A lone phenylalanine is the only aromatic residue at the site in question on L-dopachrome isomerase from Polyporaceae, a helical surface where hydrophobic side chains sit among charged and polar ones. Facing it is a two-helix minibinder of 66 residues. All structures and binding effects here come from computational prediction, not measurement.

Target: MPFLELRTNVTVEDPKAFCLQFSKLAAEVLGKPETYISVHLDQGKPLTFAGSFEPAFLLTIMGLGFTEEGNSQIASVVFKFLKEKLNIPGDRGYIHFIDPGPHWIGFNNTTVAQFRKQ

Starting binder: NARLRKRYLRQIARISKRLDRLFRRLERIDRAGLPGAAAKMARVRKKIAKVNAELEKVLDKYVATS

Structure prediction before any mutation:
């Protein structure tokens, strides 16, 4: 049930197209159907990194089943994508991986844990 | 091409595992602190640089197809 929340001081020319591209990439790299993926872009807002306003980002990826090794792979792909699409260098952003467990995510009027039992 | 992108993702996963092993080896040499550790660590860092270059090439190909 992954979501991706990208905060950046970069203004994206076509933000809807970017979100759609990121959603498809996320489905591939996370190995989840795109029907369970959500992407939110919060663009063009004040954001410092290392004490400057040069291009930067903060990204939260919430999902289930994250591992240390898997997160390294996901990170390398996502950093490359953000560098190529937004021209943000990999040393000017953090990726926060959150795996809350299925009892702590709600979906379809219940928890993910209960939804999956149906 | 979805089959090509899947192939690149598998390559990225394999290369990432190789890097993880090299970083763990570097940490073990550093912790042990034996004579010759600096020379051993330099050789491992050269391997890491080579594997990183390989990863960058596959990442470039994968994102270009996205």
């Amino acid at each position: 049930m992954p979501f991706l929340e990208l905060r950046t001081n970069v203004t994206v020319e076509d933000p809807k197209a970017f979100c759609l591209q990121f959603s498809k990439l996320a489905a591939e790299v996370l190995g989840k159907p795109e029907t369970y993926i959500s992407v939110h872009l919060d663009q063009g807002k004040p954001l410092t990194f290392a004490g400057s306003f040069e291009p930067a980002f903060l990204l939260t990826i919430m999902g289930l089943g994250f591992t240390e090794e898997g997160n390294s792979q996901i990170a390398s792909v996502v950093f490359k994508f953000l560098k190529e699409k937004l021209n943000i260098p990999g040393d000017r952003g953090y990726i926060h991986f959150i795996d809350p467990g299925p009892h702590w995510i709600g979906f379809n009027n219940t928890t993910v844990a209960q939804f999956r039992k149906q | 091409n979805a089959r090509l992108r899947k192939r690149y993702l598998r390559q990225i996963a394999r290369i990432s595992k190789r890097l993880d092993r090299l970083f763990r080896r570097l940490e073990r040499i550093d912790r042990a602190g034996l004579p010759g550790a600096a020379a051993k660590m330099a050789r491992v860092r050269k391997k890491i640089a080579k594997v990183n270059a390989e990863l960058e090439k596959v990442l470039d190909k994968y994102v270009a197809t996205s």

Every mutation is in the binder, and each trial is compared with the baseline, the best design so far.

## Trial 1

On binder helix 2, Leu59 rests against target Ser76, Val77 and Lys80, while Asp60 pairs with that lysine. What does L59Q/D60T do to the strength of the complex?

It is predicted to weaken it greatly. No reliable pose emerges, possibly because hydrophobic packing and a salt bridge disappear together.

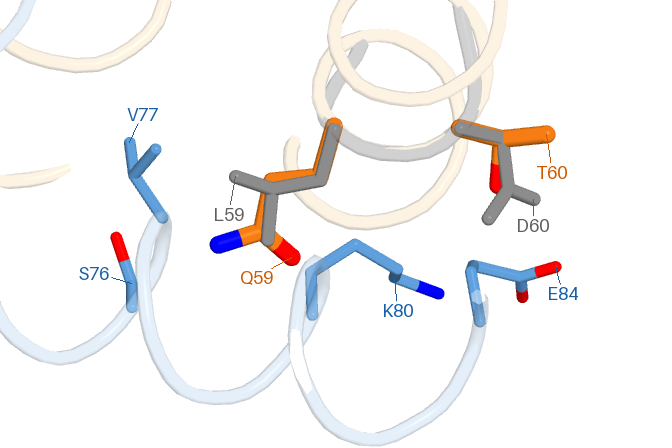
L59Q/D60T overlaid on the baseline pose, with old side chains gray, new ones orange, and target Ser76, Val77, Lys80 and Glu84 blue. Throughout, dashed lines are the polar contacts of just the one model drawn; the text counts only contacts that most of the models share.

## Trial 2

Binder Leu9 touches target Glu28, Leu59 covers target Val77, and Tyr62 meets target Leu25, Glu28 and Val77. Had the binder carried L9M/L59A/Y62R, would it hold on more firmly?

No, far less firmly in the prediction, and its placement becomes uncertain. Alanine and charged arginine probably cover the hydrophobic surface poorly.

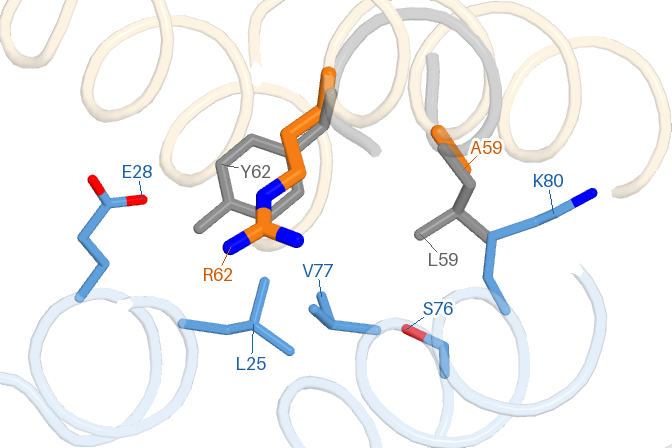
Y62R/L59A overlaid on the baseline pose, beside target Leu25, Glu28 and Val77.

## Trial 3

Imagine R5A/I12L on helix 1, where Arg5 forms a salt bridge with target Glu28 and Ile12 contacts target Val77. How would affinity compare?

Predicted affinity is much lower, with no dependable pose. Either the missing charge pair or leucine's different branching could be responsible.

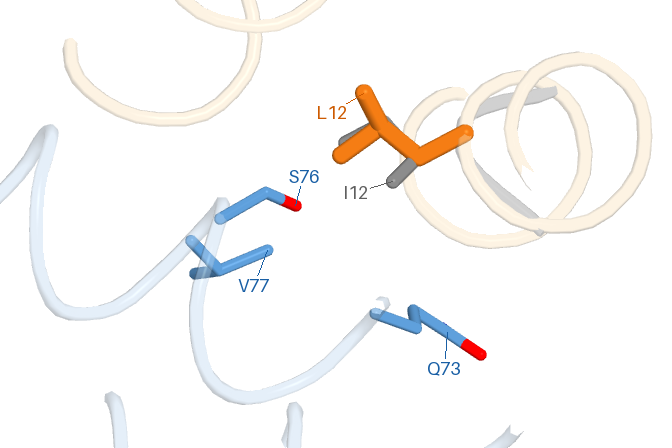
I12L overlaid on the baseline pose, near target Gln73, Ser76 and Val77.

## Trial 4

Binder Leu9, Lys17 and Leu59 lie against target Glu28, Glu69 and the Val77 area, respectively. For binding, is L9E/K17E/L59Q an upgrade or a downgrade?

A predicted downgrade. The binder cannot be placed with confidence, but putting glutamates opposite target glutamates plausibly causes repulsion.

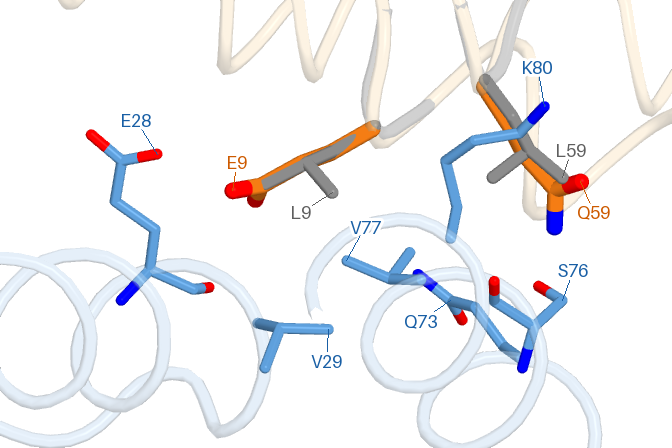
L59Q/L9E overlaid on the baseline pose, with target Glu28, Val77 and Lys80.

## Trial 5

Binder Leu9 contacts target Glu28, Ala13 grazes target Gln73, and terminal Ser66 brushes target Leu25 and Lys85. How should L9V/A13L/S66Q rank against the baseline?

Far below it in computed binding. Valine may lack leucine's reach, though without a trustworthy pose the cause stays open.

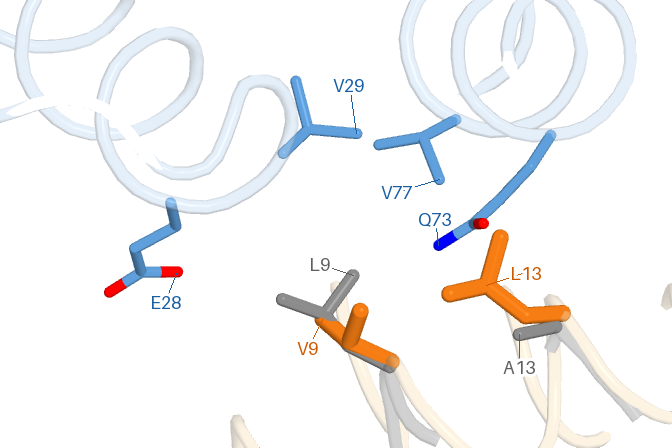
L9V/A13L overlaid on the baseline pose, facing target Glu28, Val29 and Gln73.

## Trial 6

Say we introduce D30E/K40R, one mutation on each helix, at positions without lasting target contact. Gain, loss, or no real change in binding?

No real change is predicted, so the starting design remains the baseline. Both replacements keep their charge and still do not engage the target.

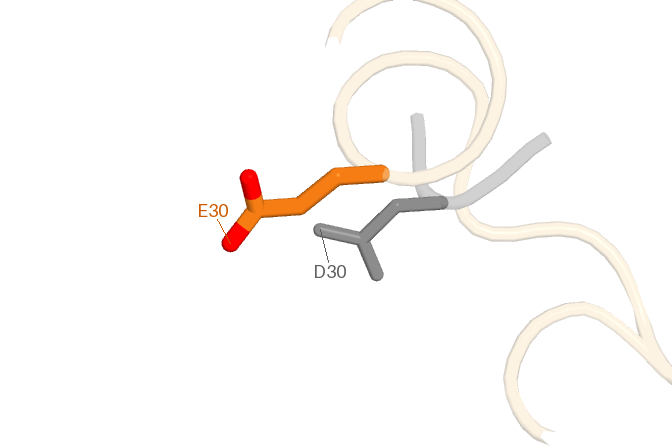
D30E, with no target residue near enough to draw.

## Trial 7

Binder Arg5 pairs with target Glu28, Lys17 leans on target Glu69, and Ser66 skims target Leu25. What does R5Y/K17Y/S66F do to the complex?

It weakens the modelled complex sharply, leaving no convincing pose. Aromatic rings replace positive charges that probably suit these acidic neighbours.

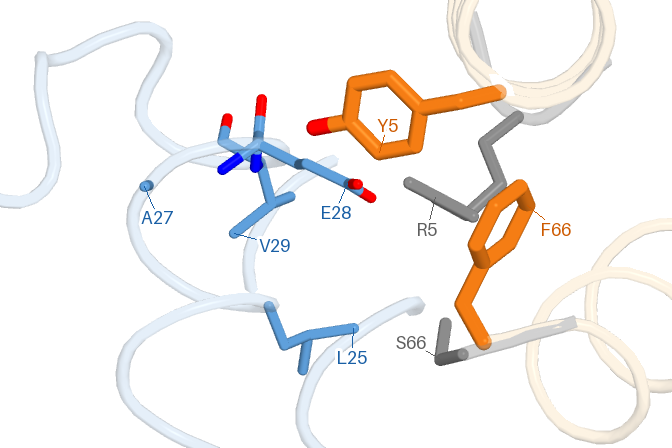
R5Y/S66F overlaid on the baseline pose, near target Leu25 and Glu28.

## Trial 8

Binder Ala13 and Ser16 scarcely reach target Gln73, while Val63 touches target Lys80, Phe81 and Glu84. With A13L/S16N/V63F, would the binder hold on more firmly?

Yes, far more firmly by prediction, and this becomes the baseline. Phe63 nestles among target Leu25, Val77, Lys80 and Phe81. Leu13 meets target Glu69 and Gln73, while Asn16 touches target Ser72 and hydrogen-bonds to target Ser76. Binder Lys17 also gains a salt bridge to target Glu69. The larger side chains seem to fill gaps along both helices, though none can be credited alone.

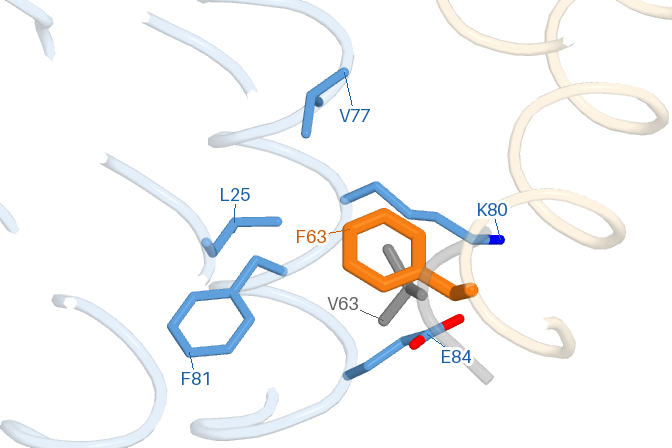
V63F among target Leu25, Val77, Lys80, Phe81 and Glu84.

## Trial 9

Picture the baseline altered only by R5Y/R10H, where Arg5 pairs with target Glu28 and Arg10 grazes target Gln73. How would affinity compare?

Expected affinity is much lower, and the pose is unresolved. As in trials 3 and 7, losing the Arg5 salt bridge is a plausible cause.

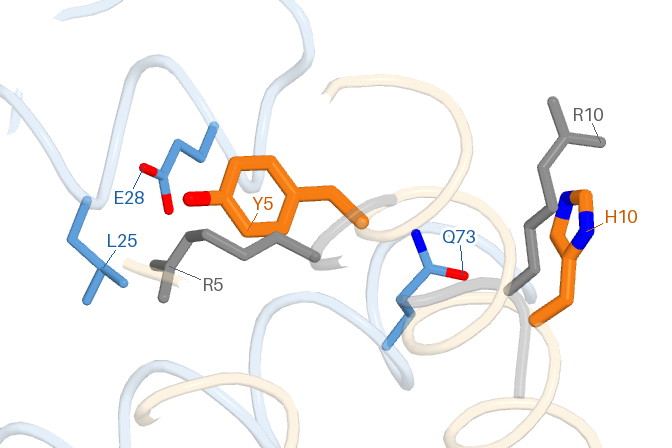
R5Y/R10H with target Leu25, Glu28 and Gln73.

## Trial 10

Binder Leu13 contacts target Glu69 and Gln73, Asp60 pairs with target Lys80, and Phe63 occupies the hydrophobic patch around target Phe81. Is L13T/D60Q/F63Y an upgrade or a downgrade?

A downgrade in predicted binding. Thr13 loses target Gln73, and Gln60 forfeits the salt bridge. Tyr63 trades packing against target Val77 for a hydrogen bond to its backbone, apparently too little compensation.

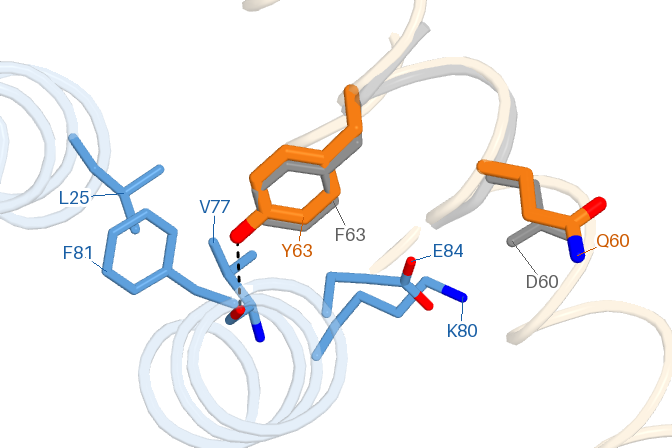
F63Y/D60Q beside target Val77, Lys80 and Phe81.

## Trial 11

Binder Lys17 pairs with target Glu69, Leu55 brushes target Ser76, and Leu59 covers target Ser76, Val77 and Lys80. Where should K17N/L55T/L59T rank?

Far below the baseline in modelled binding, with no settled placement. A charge pair is removed, and threonine is probably too small and polar to replace Leu59.

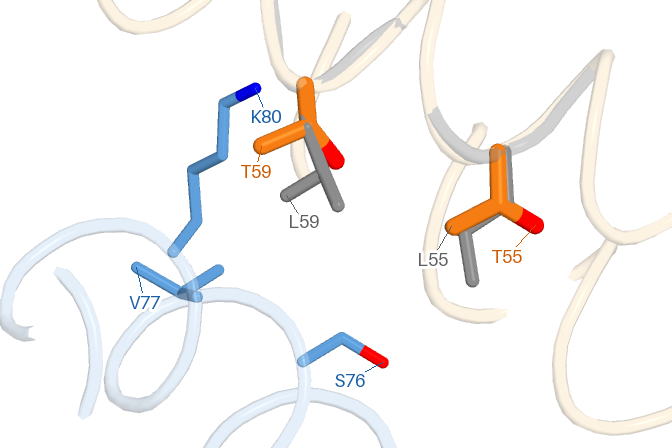
L59T/L55T overlaid on the baseline pose, against target Ser76, Val77 and Lys80.

## Trial 12

Suppose we make D20V/F23K on helix 1, where neither original residue consistently touches the target. Gain, loss, or no real change?

A predicted gain, and both mutations join the baseline. Val20 lies against target Glu68 and Glu69, while Lys23 makes no lasting contact. Binder Asn16 adds a hydrogen bond to target Ser72, although Lys17 loses its salt bridge. Removing an acid and adding a positive charge may suit this acidic end of the site.

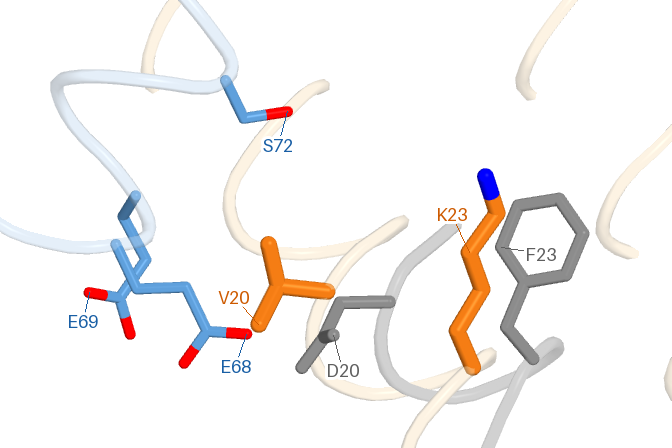
D20V/F23K with target Glu68, Glu69 and Ser72.

## Trial 13

Binder Leu13 touches target Gln73, Asn16 hydrogen-bonds to target Ser72 and Ser76, and Arg24 pairs with target Glu68. What does L13A/N16S/R24E do to the complex?

It weakens it greatly in the prediction, and the binder shifts. Ala13 now meets target Glu28, Ser16 hydrogen-bonds to target Gln73, and Glu24 touches target Glu69. Shorter side chains and a reversed charge probably undermine the earlier alignment.

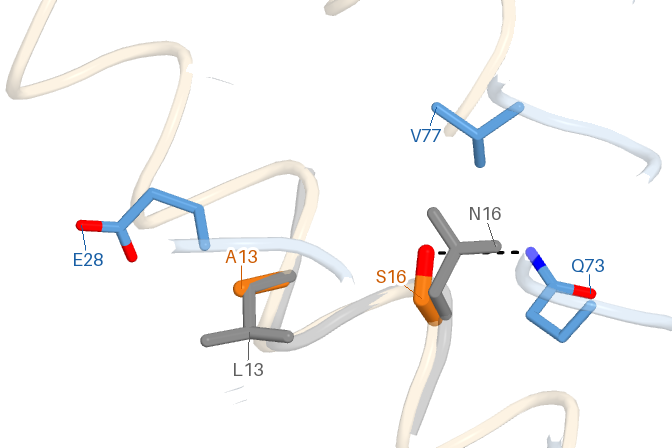
N16S/L13A near target Glu28, Gln73 and Val77, with the old binder overlaid on the new pose.

## Trial 14

Binder Lys17 rests on target Glu69, and Phe63 spans target Leu25, Val77, Lys80, Phe81 and Glu84. Would K17L/F63L give a firmer hold?

No, the predicted hold is far weaker. Leu17 still touches target Glu69, but Leu63 keeps only target Lys80. This suggests that the patch needs a ring's breadth as well as hydrophobicity.

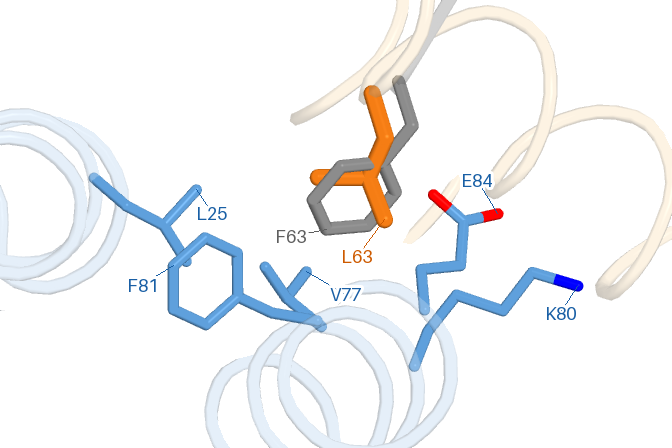
F63L facing target Leu25, Val77, Lys80 and Phe81.

## Trial 15

Binder Glu27 has no stable target partner, while Tyr62 touches target Leu25 and hydrogen-bonds to target Glu28. How would the affinity of an E27D/Y62F version compare?

Computed affinity is higher, and both mutations are carried forward. Phe62 keeps target Leu25 but loses the hydrogen bond, and Asp27 remains unengaged. The contacts do not explain the gain, though the hydroxyl appears dispensable.

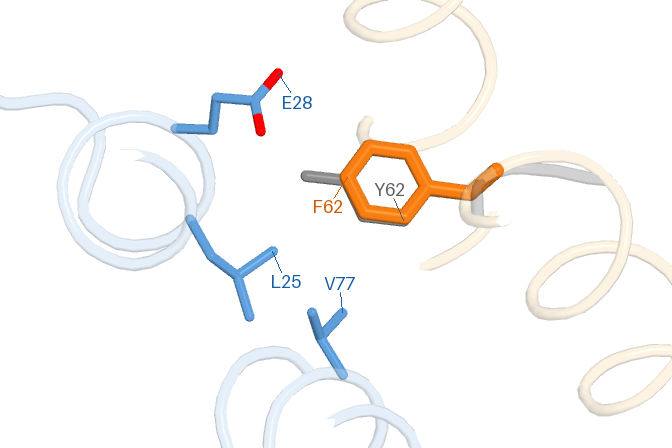
Y62F beside target Leu25, Glu28 and Val77.

## Trial 16

Binder Leu9 contacts target Glu28 and Gln73, while Leu59 and Phe63 both cover target Val77 and Lys80. Is L9M/L59K/F63S an upgrade or a downgrade?

A large predicted downgrade, without a credible pose. Lysine and serine likely strip helix 2 of its hydrophobic grip, and Lys59 may repel target Lys80.

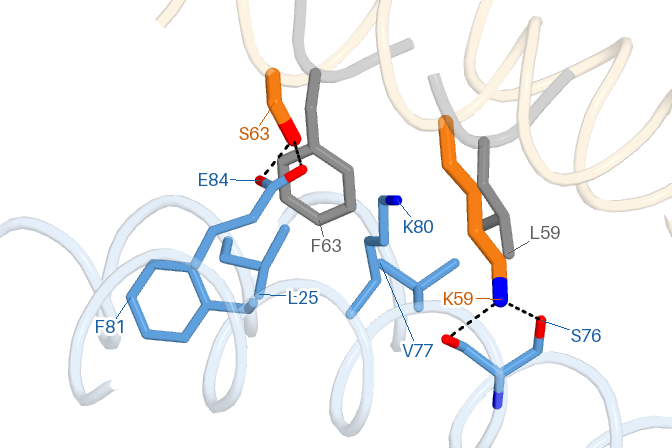
F63S/L59K with target Leu25, Val77, Lys80 and Phe81.

## Trial 17

Binder Leu13 leans on target Gln73, and Asn16 hydrogen-bonds to target Ser72 and Ser76. How should L13A/N16Q rank?

Far below the baseline in predicted binding. Ala13 still touches target Gln73, but Gln16 loses the hydrogen bonds, and binder Val20 leaves target Glu68 and Glu69. Glutamine's extra carbon may push its amide out of position.

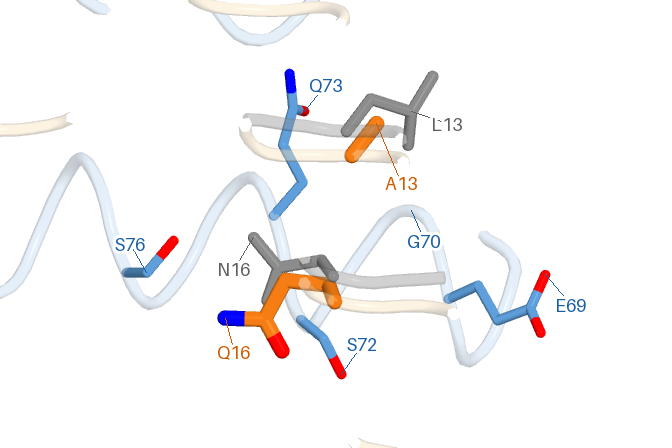
N16Q/L13A near target Ser72, Gln73 and Ser76.

## Trial 18

Say we introduce L9E/V20I, where Leu9 sits against target Glu28 and Val20 against target Glu68 and Glu69. Gain, loss, or no real change?

A large computed loss. Ile20 retains valine's partners, while Glu9 brings a negative charge close to target Glu28. Repulsion is the likelier explanation, though neither mutation is tested alone.

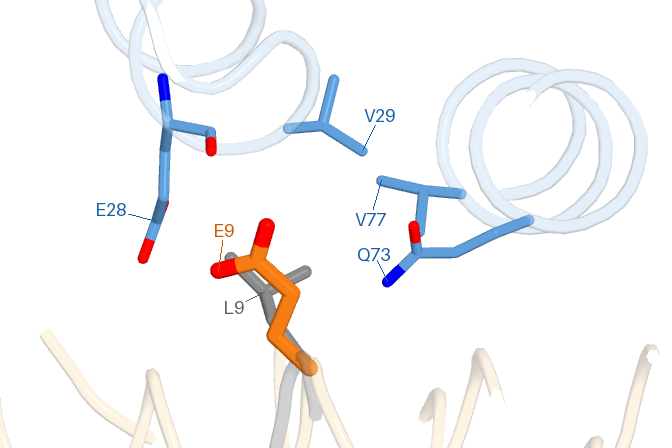
L9E beside target Glu28, Val29, Gln73 and Val77.

## Trial 19

Binder Leu13 touches target Gln73, Asn16 hydrogen-bonds to target Ser72 and Ser76, and Asp60 pairs with target Lys80 near target Glu84. What does L13F/N16V/D60K do to the complex?

It is predicted to weaken it. Phe13 reaches target Val29 and Gln73, but Val16 has no side-chain hydrogen bonds to offer, and Lys60 loses the salt bridge. The added packing seemingly cannot repay these polar losses.

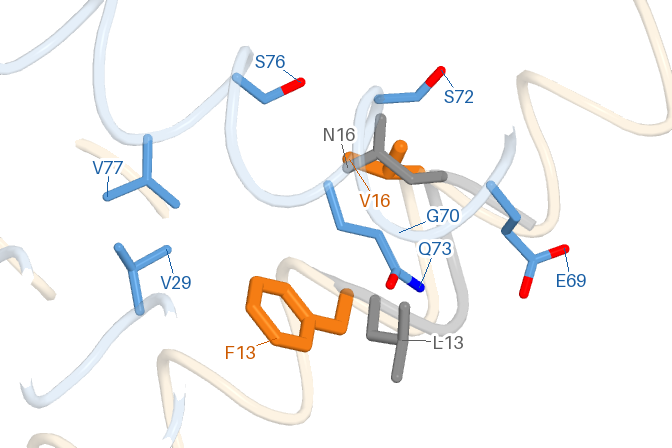
N16V/L13F with target Val29, Ser72, Gln73 and Ser76.

## The design and its target

The best design comes from trial 15. It carries A13L/S16N/D20V/F23K/E27D/Y62F/V63F and is predicted to bind far better than the start, with a confidently modelled interface.

Final binder: NARLRKRYLRQILRINKRLVRLKRRLDRIDRAGLPGAAAKMARVRKKIAKVNAELEKVLDKFFATS

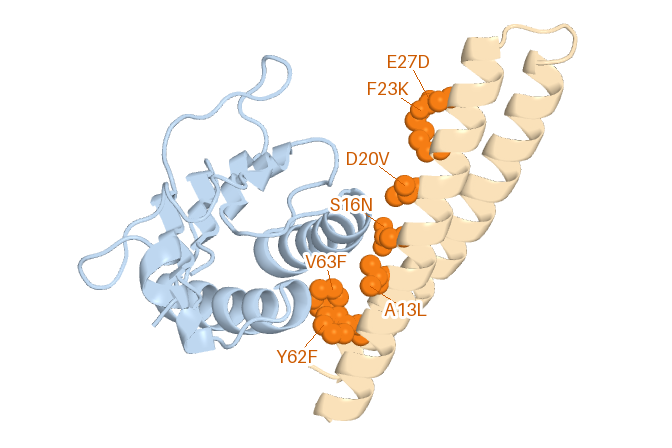
The whole final complex, with the target pale blue, the binder pale orange and side chains that differ from the start as orange spheres.

Because mutations come in groups, preferences at single positions are inferences. On binder helix 2, the predictions favor Leu59, Phe62 and Phe63 over the patch formed by target Leu25, Val77 and Phe81, with binder Glu56 and Asp60 pairing with target Lys80.

On helix 1, they favor aliphatic side chains at 9, 12, 13 and 20, and asparagine at 16, whose amide reaches target Ser72 and Ser76. Binder Arg5 and Arg24 flank this stretch, pairing with target Glu28 and Glu68.

The predictions disfavor acids facing the target's glutamates along helix 1, small or polar residues at 59, smaller or more polar substitutes for Phe63, and replacements that disturb the hydrogen bonds of Asn16.